Q: How can a small protein grip a site where greasy side chains on a helix and neighboring strands lie among charged and polar groups? The target is a HesB-like selenoprotein from Peptostreptococcaceae, possibly a single domain of it, and the binder is an 85-residue minibinder.

Target: MENVISIDKKASDELKSILSSMSINADTIRIFISGMACHGPMFNIAKDEEKSNDYATEFDGIKYVADKALMEEFGGFEIQYLEEDSFHGLYVKPQIVADAGGCGSCSGCH

Starting binder: DNWVIDVVRINNGKYLALVLRRIKDNMEQFVFLKYPISKLKTDKGIEKLASALKRYAKEQMGFSEEEAEEIKRRAYEKLIEFLRQ

Structure prediction before any mutation:
Amino acid sequence: MENVISIDKKASDELKSILSSMSINADTIRIFISGMACHGPMFNIAKDEEKSNDYATEFDGIKYVADKALMEEFGGFEIQYLEEDSFHGLYVKPQIVADAGGCGSCSGCH
Amino acid sequence: DNWVIDVVRINNGKYLALVLRRIKDNMEQFVFLKYPISKLKTDKGIEKLASALKRYAKEQMGFSEEEAEEIKRRAYEKLIEFLRQ
């Protein structure tokens, strides 16, 4: 069981495009708990600095960090680029997902 | 609280990105929505994008309903101003 932060190339490229277009100098991106939903915590990204208690990894020139305790609790994270109803955005998914009342497969939801 | 909305063209001008940012907990937090600029030729498309930002402000950044409604209004105004250029 490996606790890592992963991001695919598409998601990384889109994040960089947004940061560059806004002239944001972000070498380090933090994953954090951004809120609580009925199915558990929600996660998002922020510009921050690396701290001594972080897990850190680098992908394509950006350092991705998260509190080591957060990595242990949720088994790591994946940053995904998703499209929904013509809206495009980034989503952060924990590796340890709750066994909530959702469907067992996306192909079976309908 | 201190938040701003930025509007930028991306992907060779085919998409528009709406970015909501704030500094909270000593971090610069943000969410962005990317949307085809071709769908922003009508007031309905502009309203849809502004409404989507309101939902993300509540669900991904924890804004109250009252704050998120103001974010929606500001997003609509920013989009109109940007598209008139």
């Amino acid at each position: 069981m490996e606790n890592v932060i992963s991001i695919d190339k598409k998601a990384s490229d889109e994040l960089k495009s947004i940061l560059s277009s806004m002239s944001i100098n972000a070498d380090t991106i933090r994953i954090f708990i951004s809120g609580m939903a009925c199915h558990g915590p929600m996660f998002n990204i922020a510009k921050d600095e690396e701290k001594s208690n972080d897990y850190a990894t680098e992908f394509d020139g950006i350092k991705y960090v998260a509190d080591k305790a957060l990595m242990e609790e949720f088994g790591g994270f994946e940053i995904q680029y998703l499209e929904e109803d013509s809206f495009h955005g980034l989503y952060v998914k924990p590796q340890i997902v709750a066994d909530a009342g959702g469907c067992g497969s996306c192909s079976g939801c309908h | 609280d201190n938040w701003v909305i930025d509007v930028v063209r991306i992907n060779n001008g085919k998409y528009l990105a709406l970015v909501l940012r704030r500094i909270k907990d000593n971090m610069e937090q943000f969410v962005f929505l990317k949307y085809p600029i071709s769908k922003l030729k009508t007031d309905k498309g502009i309203e849809k994008l502004a409404s989507a930002l309101k939902r993300y402000a509540k669900e991904q950044m924890g804004f109250s309903e009252e704050e998120a409604e103001e974010i929606k209004r500001r997003a609509y105004e920013k989009l109109i101003e940007f598209l008139r250029q």

A: It has to cover nonpolar surface without stranding polar groups away from water. All structures and binding outcomes here are computed predictions, not laboratory measurements. Each design is compared with the baseline, the best design so far.

Q: Binder Ala17, on the second strand, grazes target Ile18. What does A17Y do?

A: Predicted binding is about the same, so the replacement is not kept. The tyrosine hydrogen-bonds to target Glu14 and Ser17 and lies against Ser17 and Ile18, but these extra contacts bring no clear benefit.

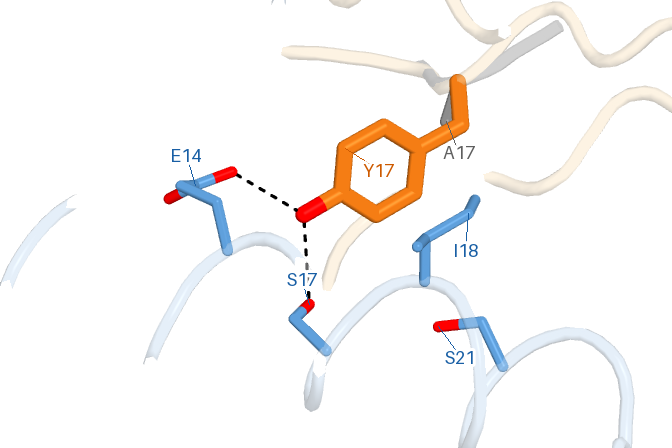
A17Y near target Glu14, Ser17 and Ile18, with the old side chain gray, the new one orange and target residues blue. Here and below, any dashes link polar atoms that lie close in one sampled model; the text follows the consensus of the predictions, so the two can differ.

Q: What about L33Y, on the third strand, where leucine just brushes target Phe87 and His88?

A: Computed binding goes down. Tyrosine rests on both and hydrogen-bonds to the Phe87 backbone, but binder Leu49 loses Phe87, and binder Phe30 loses its bond to target Asn44. The larger ring may displace its neighbors.

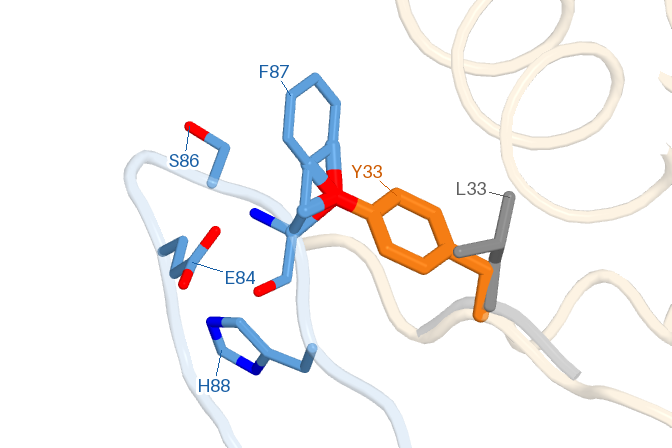
L33Y beside target Phe87 and His88.

Q: Binder Met27, on the same strand, lies against target Phe32, Ala46 and Asp48. How does M27D fare?

A: Predicted binding is far weaker, and the binder has no reliable placement. A short, charged side chain probably cannot cover this nonpolar patch, and target Asp48 may repel it.

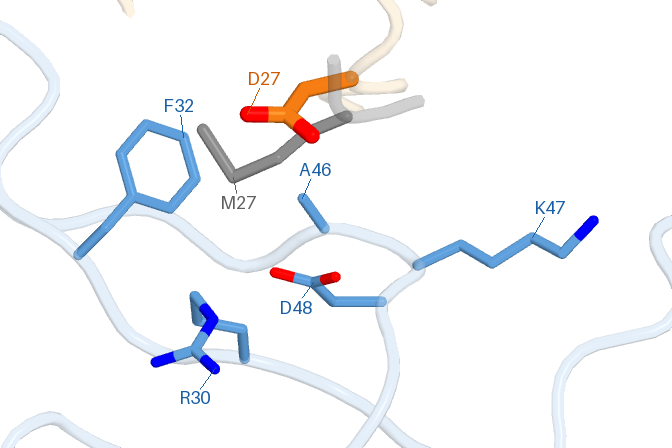
M27D near target Phe32, Ala46 and Asp48.

Q: Further along, binder Phe30 contacts target Leu15, Ile45 and Ala46, with a backbone hydrogen bond to Asn44. And F30D?

A: It is predicted to destabilize the complex severely, leaving the binding geometry uncertain. Burying a carboxylate among these hydrophobic residues would likely cost it its water with little in return.

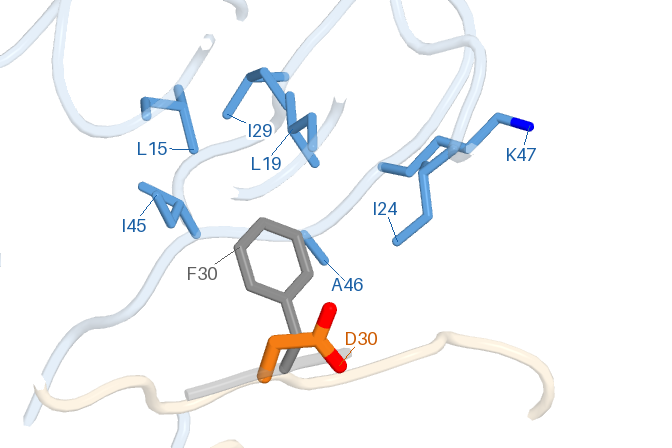
F30D among target Leu15, Ile45 and Ala46.

Q: L33Q/P36L replaces the binder leucine near target Phe87 and the proline resting on target Ser86. What follows?

A: Computed binding drops. Gln33 contacts Phe87, but Leu36 finds no lasting partner, and binder Tyr35, Lys39 and Leu49 lose contacts with this target segment. The fit there seems disturbed, though either replacement could be responsible.

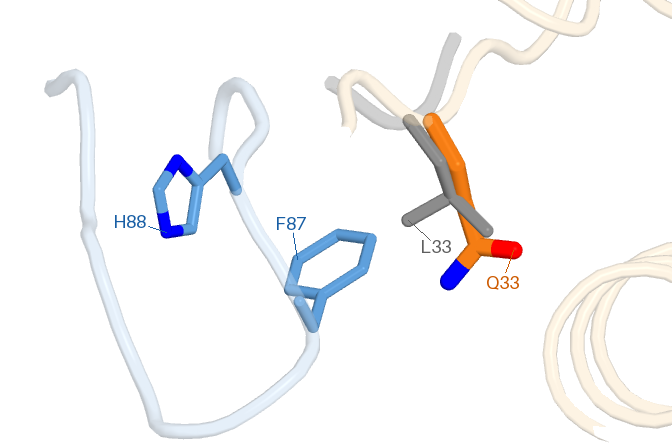
L33Q beside target Phe87 and His88.

Q: On the first strand, binder Ile10 sits against target Ile18. What happens with I10K?

A: Predicted binding is stronger, and this becomes the baseline. Lysine hydrogen-bonds to target Ser17 and Ser21, while binder Val19 picks up target Ile18 and binder Phe30 reaches target Leu19. The gain might come from the new bonds or from the neighbors settling differently.

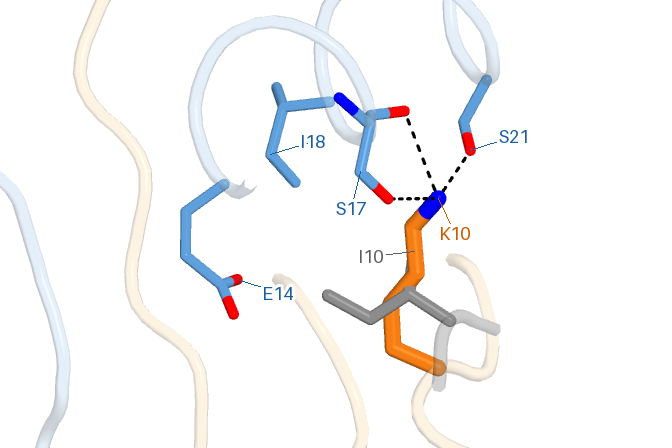
I10K near target Ser17, Ile18 and Ser21.

Q: F30L/K58F changes the binder ring among target Leu15, Leu19, Ile45 and Ala46, plus a first-helix lysine that skims target Met42. The result?

A: Computed binding hardly moves, and the baseline stays. Leu30 loses the ring's packing but makes backbone hydrogen bonds to target Asn44 and Ile45, and Phe58 only skims Met42. Unlike aspartate, leucine keeps position 30 nonpolar, which may be enough.

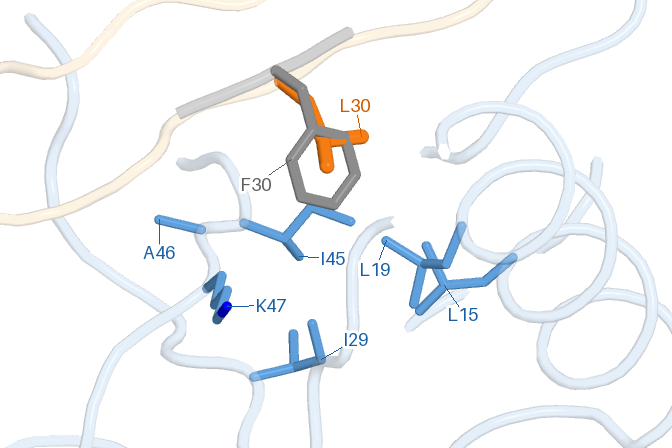
F30L among target Leu15, Leu19, Ile45 and Ala46.

Q: Binder Tyr15 grazes target His88, and binder Phe32 lies on target Glu14, Ile18 and Leu90. What does Y15V/F32H do?

A: Computed binding falls sharply. Val15 has no persistent contact, His32 keeps only Ile18, and the binder's first strand loses contacts with target Ser21 and Met22. A smaller, more polar ring plausibly covers the patch poorly, but the valine may share the blame.

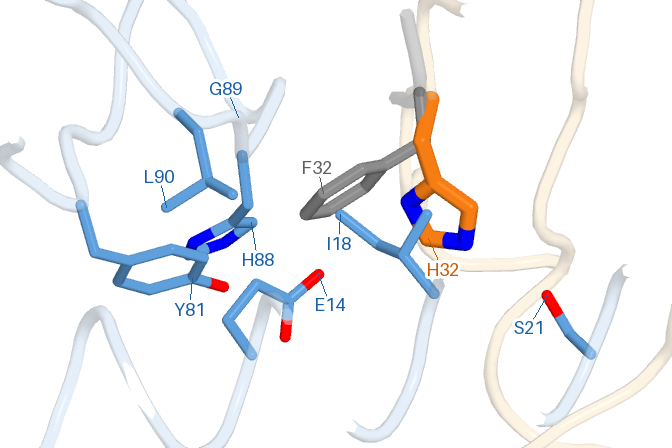
F32H near target Glu14, Ile18 and Leu90.

Q: F30L/L49M again shrinks binder Phe30 and also changes the first-helix leucine on target Phe87. How does it compare?

A: Predicted binding is essentially unchanged, so neither is kept. Leu30 retains its backbone bond to target Asn44, and Met49 still rests on Phe87. Both positions appear to tolerate another nonpolar side chain.

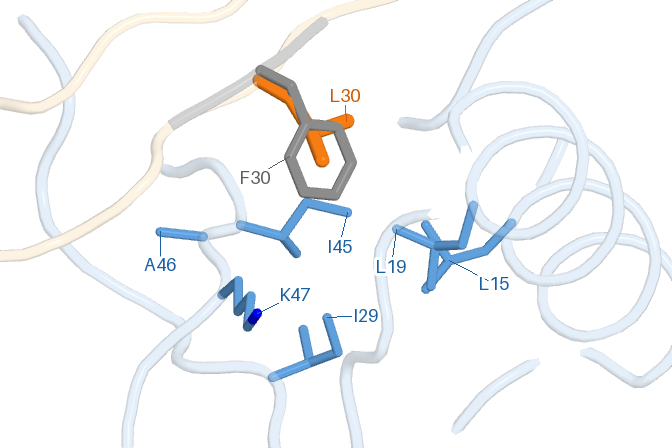
F30L near target Leu15, Ile45 and Ala46.

Q: In the same helix, binder Ala52 touches target Phe87, and binder Gln60 hydrogen-bonds to target Ser34 and Asn44. What about A52F/Q60N?

A: Computed binding stays level, and the baseline stands. Phe52 contacts Phe87, while Asn60 keeps only the Ser34 bond. Binder Tyr56 now bonds to Asn44, so gains and losses may cancel.

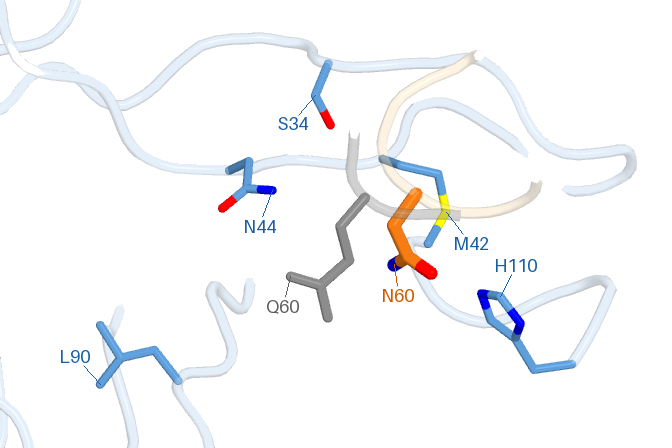
Q60N near target Ser34 and Asn44.

Q: Binder Glu28 pairs backbone to backbone with target Lys47, and binder Gln29 lies on target Phe32 and Ala46. What comes of E28L/Q29E?

A: The pair is predicted to stabilize the complex and joins I10K in the baseline. Leu28 keeps the backbone pairing and adds packing on target Ile24 and Lys47. Glu29 stays on target Phe32 and hydrogen-bonds to Asn44. Added nonpolar cover and the new bond could each help, and their shares cannot be separated.

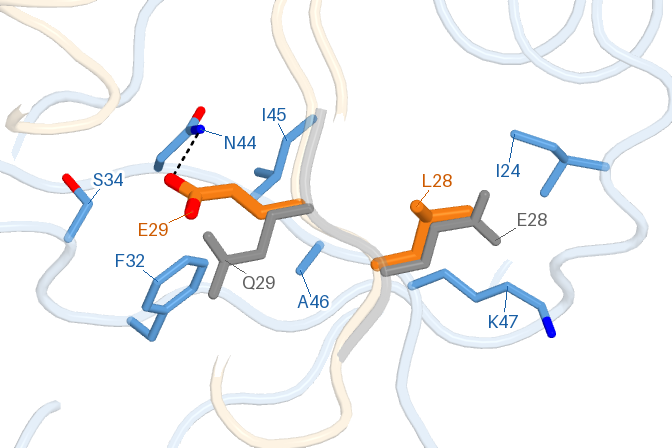
E28L/Q29E near target Ile24, Phe32, Asn44 and Lys47.

Q: Binder Lys39, in a loop, touches target Ser86, and binder Lys48, in the first helix, forms a salt bridge with target Asp85. And K39F/K48E?

A: Predicted binding is weaker. Neither new residue holds a target contact, and binder Pro36 and Leu49 slip off target Ser86 and Phe87. Glu48 puts a negative charge where Asp85 had a positive partner, a likely penalty.

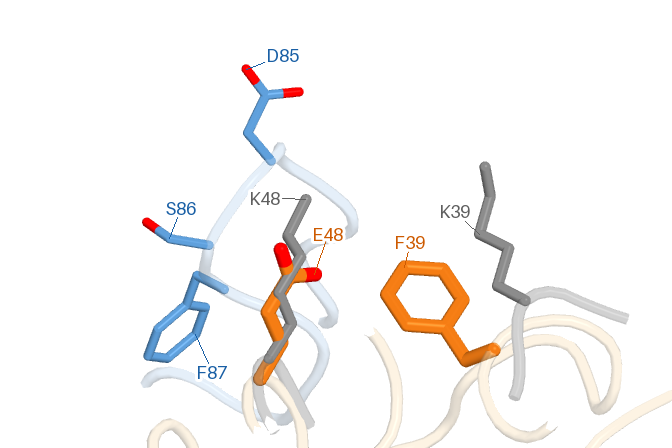
K39F/K48E near target Asp85, Ser86 and Phe87.

Q: What does K39F do alone, at that contact with target Ser86?

A: Computed binding holds steady, and the replacement is left out. Phe39 rests on Ser86, though binder Pro36 no longer does. This points to K48E as the main cost in the previous pair.

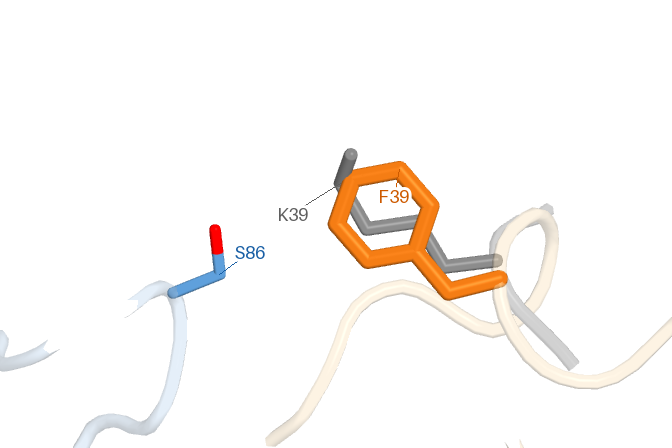
K39F beside target Ser86.

Q: Binder Val31 has no regular target contact, while binder Phe32 covers target Glu14, Ile18 and Leu90. How does V31S/F32Y fare?

A: It is predicted to destabilize the complex. Ser31 just reaches target Asn44, and Tyr32 hydrogen-bonds to Glu14 and keeps Ile18 but loses Leu90. The hydroxyl may shift the ring, or serine may loosen the strand.

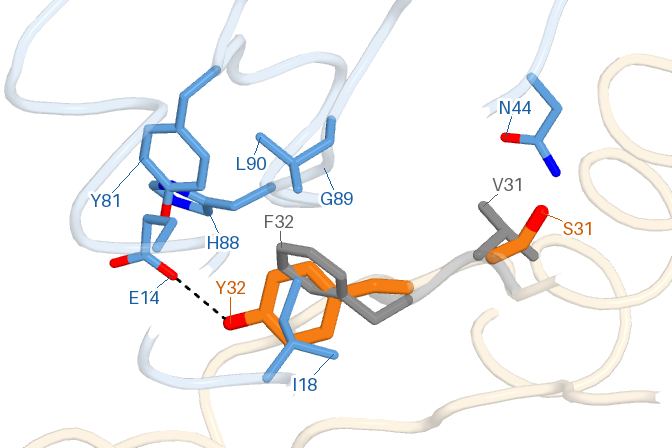
V31S/F32Y near target Glu14, Ile18, Asn44 and Leu90.

Q: And F32Y by itself, on that same patch?

A: Computed binding goes down here too, so the serine is not needed for a loss. Tyrosine keeps the ring's packing partners and adds the bond to target Glu14, so the contacts do not explain the result. Perhaps removing water from the hydroxyl costs more than the bond repays.

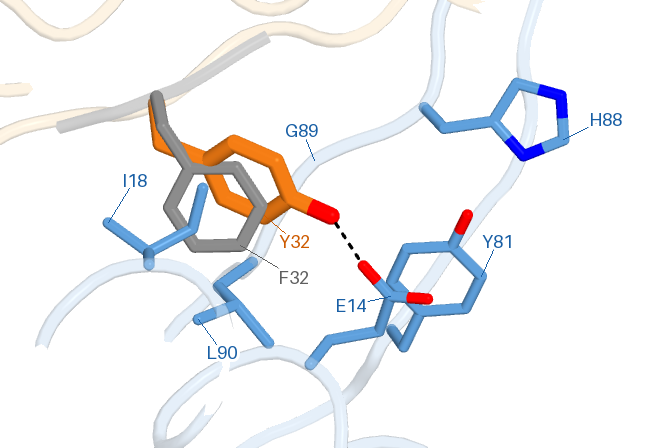
F32Y near target Glu14, Ile18 and Leu90.

Q: Binder Lys10 hydrogen-bonds to target Ser17 and Ser21. What happens with K10L?

A: Predicted binding is comparable, and lysine stays. Leucine only brushes target Ser17, Ile18 and Ser21, while binder Phe32 gains target Leu15 and Gly89. The lysine's bonds therefore look dispensable. The earlier gain may have come partly from removing isoleucine, which branches close to the backbone.

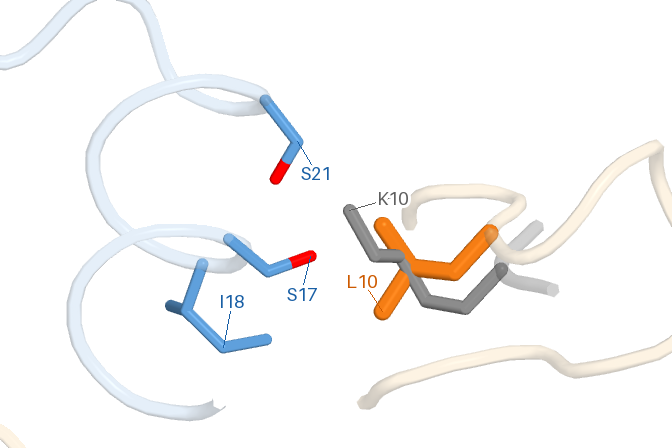
K10L near target Ser17, Ile18 and Ser21.

Q: What about K58R, where the binder's lysine has only a glancing contact with target Met42?

A: Computed binding shows no real change, so it is not adopted. Arginine keeps the charge and the same faint contact, suggesting a peripheral position.

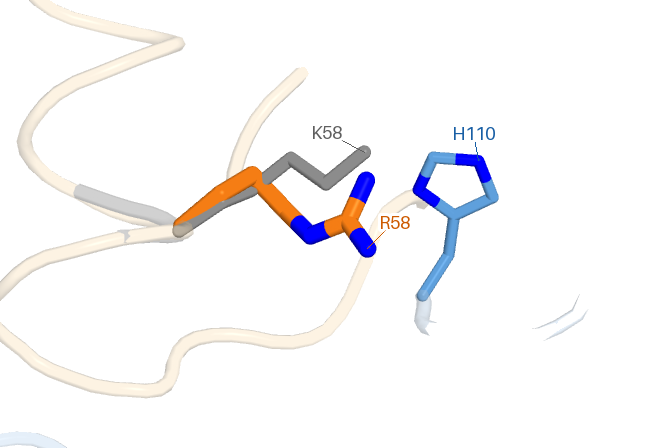
K58R with target His110.

Q: F30L/F32Y changes both binder rings, one against target Leu15, Leu19, Ile29, Ile45 and Ala46, the other against Glu14, Ile18 and Leu90. The outcome?

A: Predicted binding weakens. Leu30 retains only its backbone bond to target Asn44, and Tyr32 again bonds to Glu14. Since F32Y is unfavorable alone and the other Leu30 designs are neutral, tyrosine is the likelier cause.

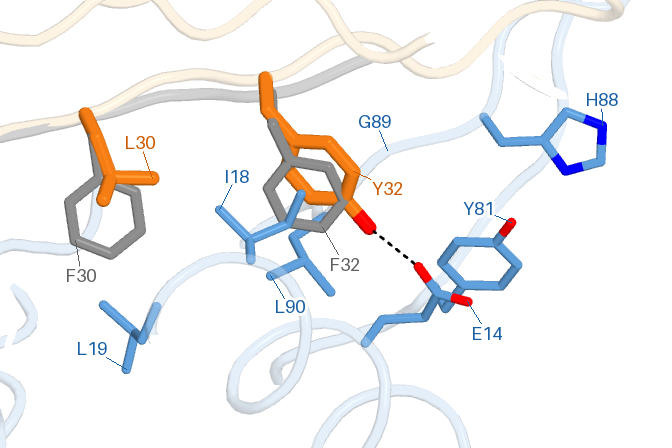
F30L/F32Y near target Glu14, Ile18, Leu19 and Leu90.

Q: In the first helix, binder Leu49 rests on target Phe87 and binder Glu59 grazes target Met42. What does L49F/E59F do?

A: Computed binding goes up, and both enter the baseline. Phe49 lies against Phe87, and Phe59 still only grazes Met42. Binder Leu33 also gains Phe87, and binder Phe32 gains target Leu15. Ring-to-ring packing at position 49 is a plausible reason, but neither replacement is tested alone.

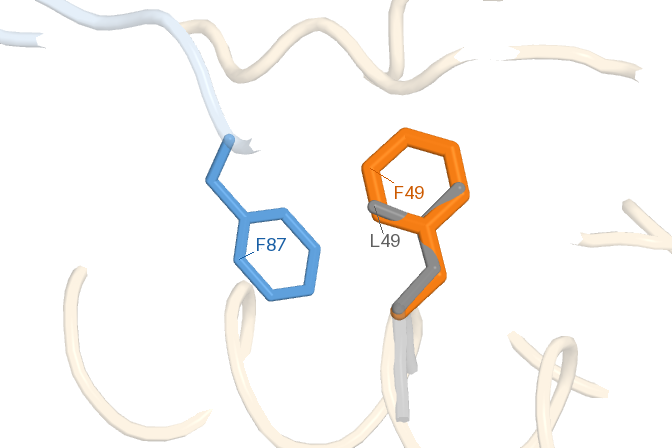
L49F beside target Phe87.

Q: Which design is best overall?

A: The one carrying I10K/E28L/Q29E/L49F/E59F. Its predicted binding is far stronger than the starting binder's, and its interface is modelled with confidence.

Its sequence: DNWVIDVVRKNNGKYLALVLRRIKDNMLEFVFLKYPISKLKTDKGIEKFASALKRYAKFQMGFSEEEAEEIKRRAYEKLIEFLRQ

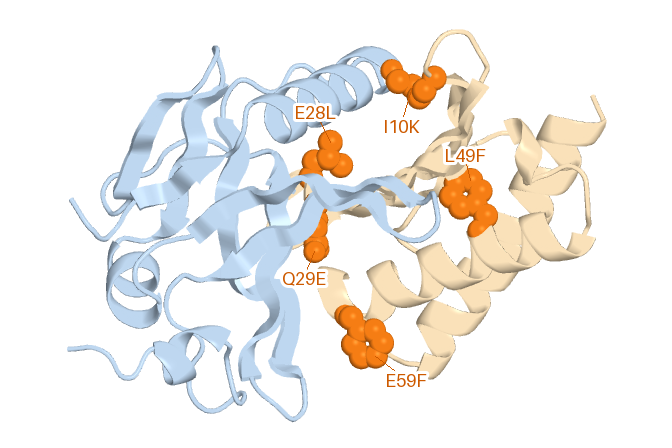
The final complex, with the target pale blue, the binder pale orange and side chains that differ from the start as orange spheres.

Q: What does this target want from a binder?

A: The predictions favor an interface built on the binder's third strand, with backbone hydrogen bonds to target Lys47, Asn44 and His88. They favor methionine at binder position 27 over target Phe32 and Ala46, a nonpolar side chain at 30, and phenylalanine at 32 against target Ile18 and Leu90. Leu28 with Glu29 is favored as a pair, as is Phe49 with Phe59.

Around that core, they favor leucine at 33 and nonpolar cover from 49 on target Phe87, lysine at 48 facing target Asp85, and lysine or leucine at 10. They disfavor aspartate at 27 or 30, tyrosine at 32 or 33, and probably histidine at 32 and glutamate at 48. An added hydrogen bond does not by itself mean stronger predicted binding.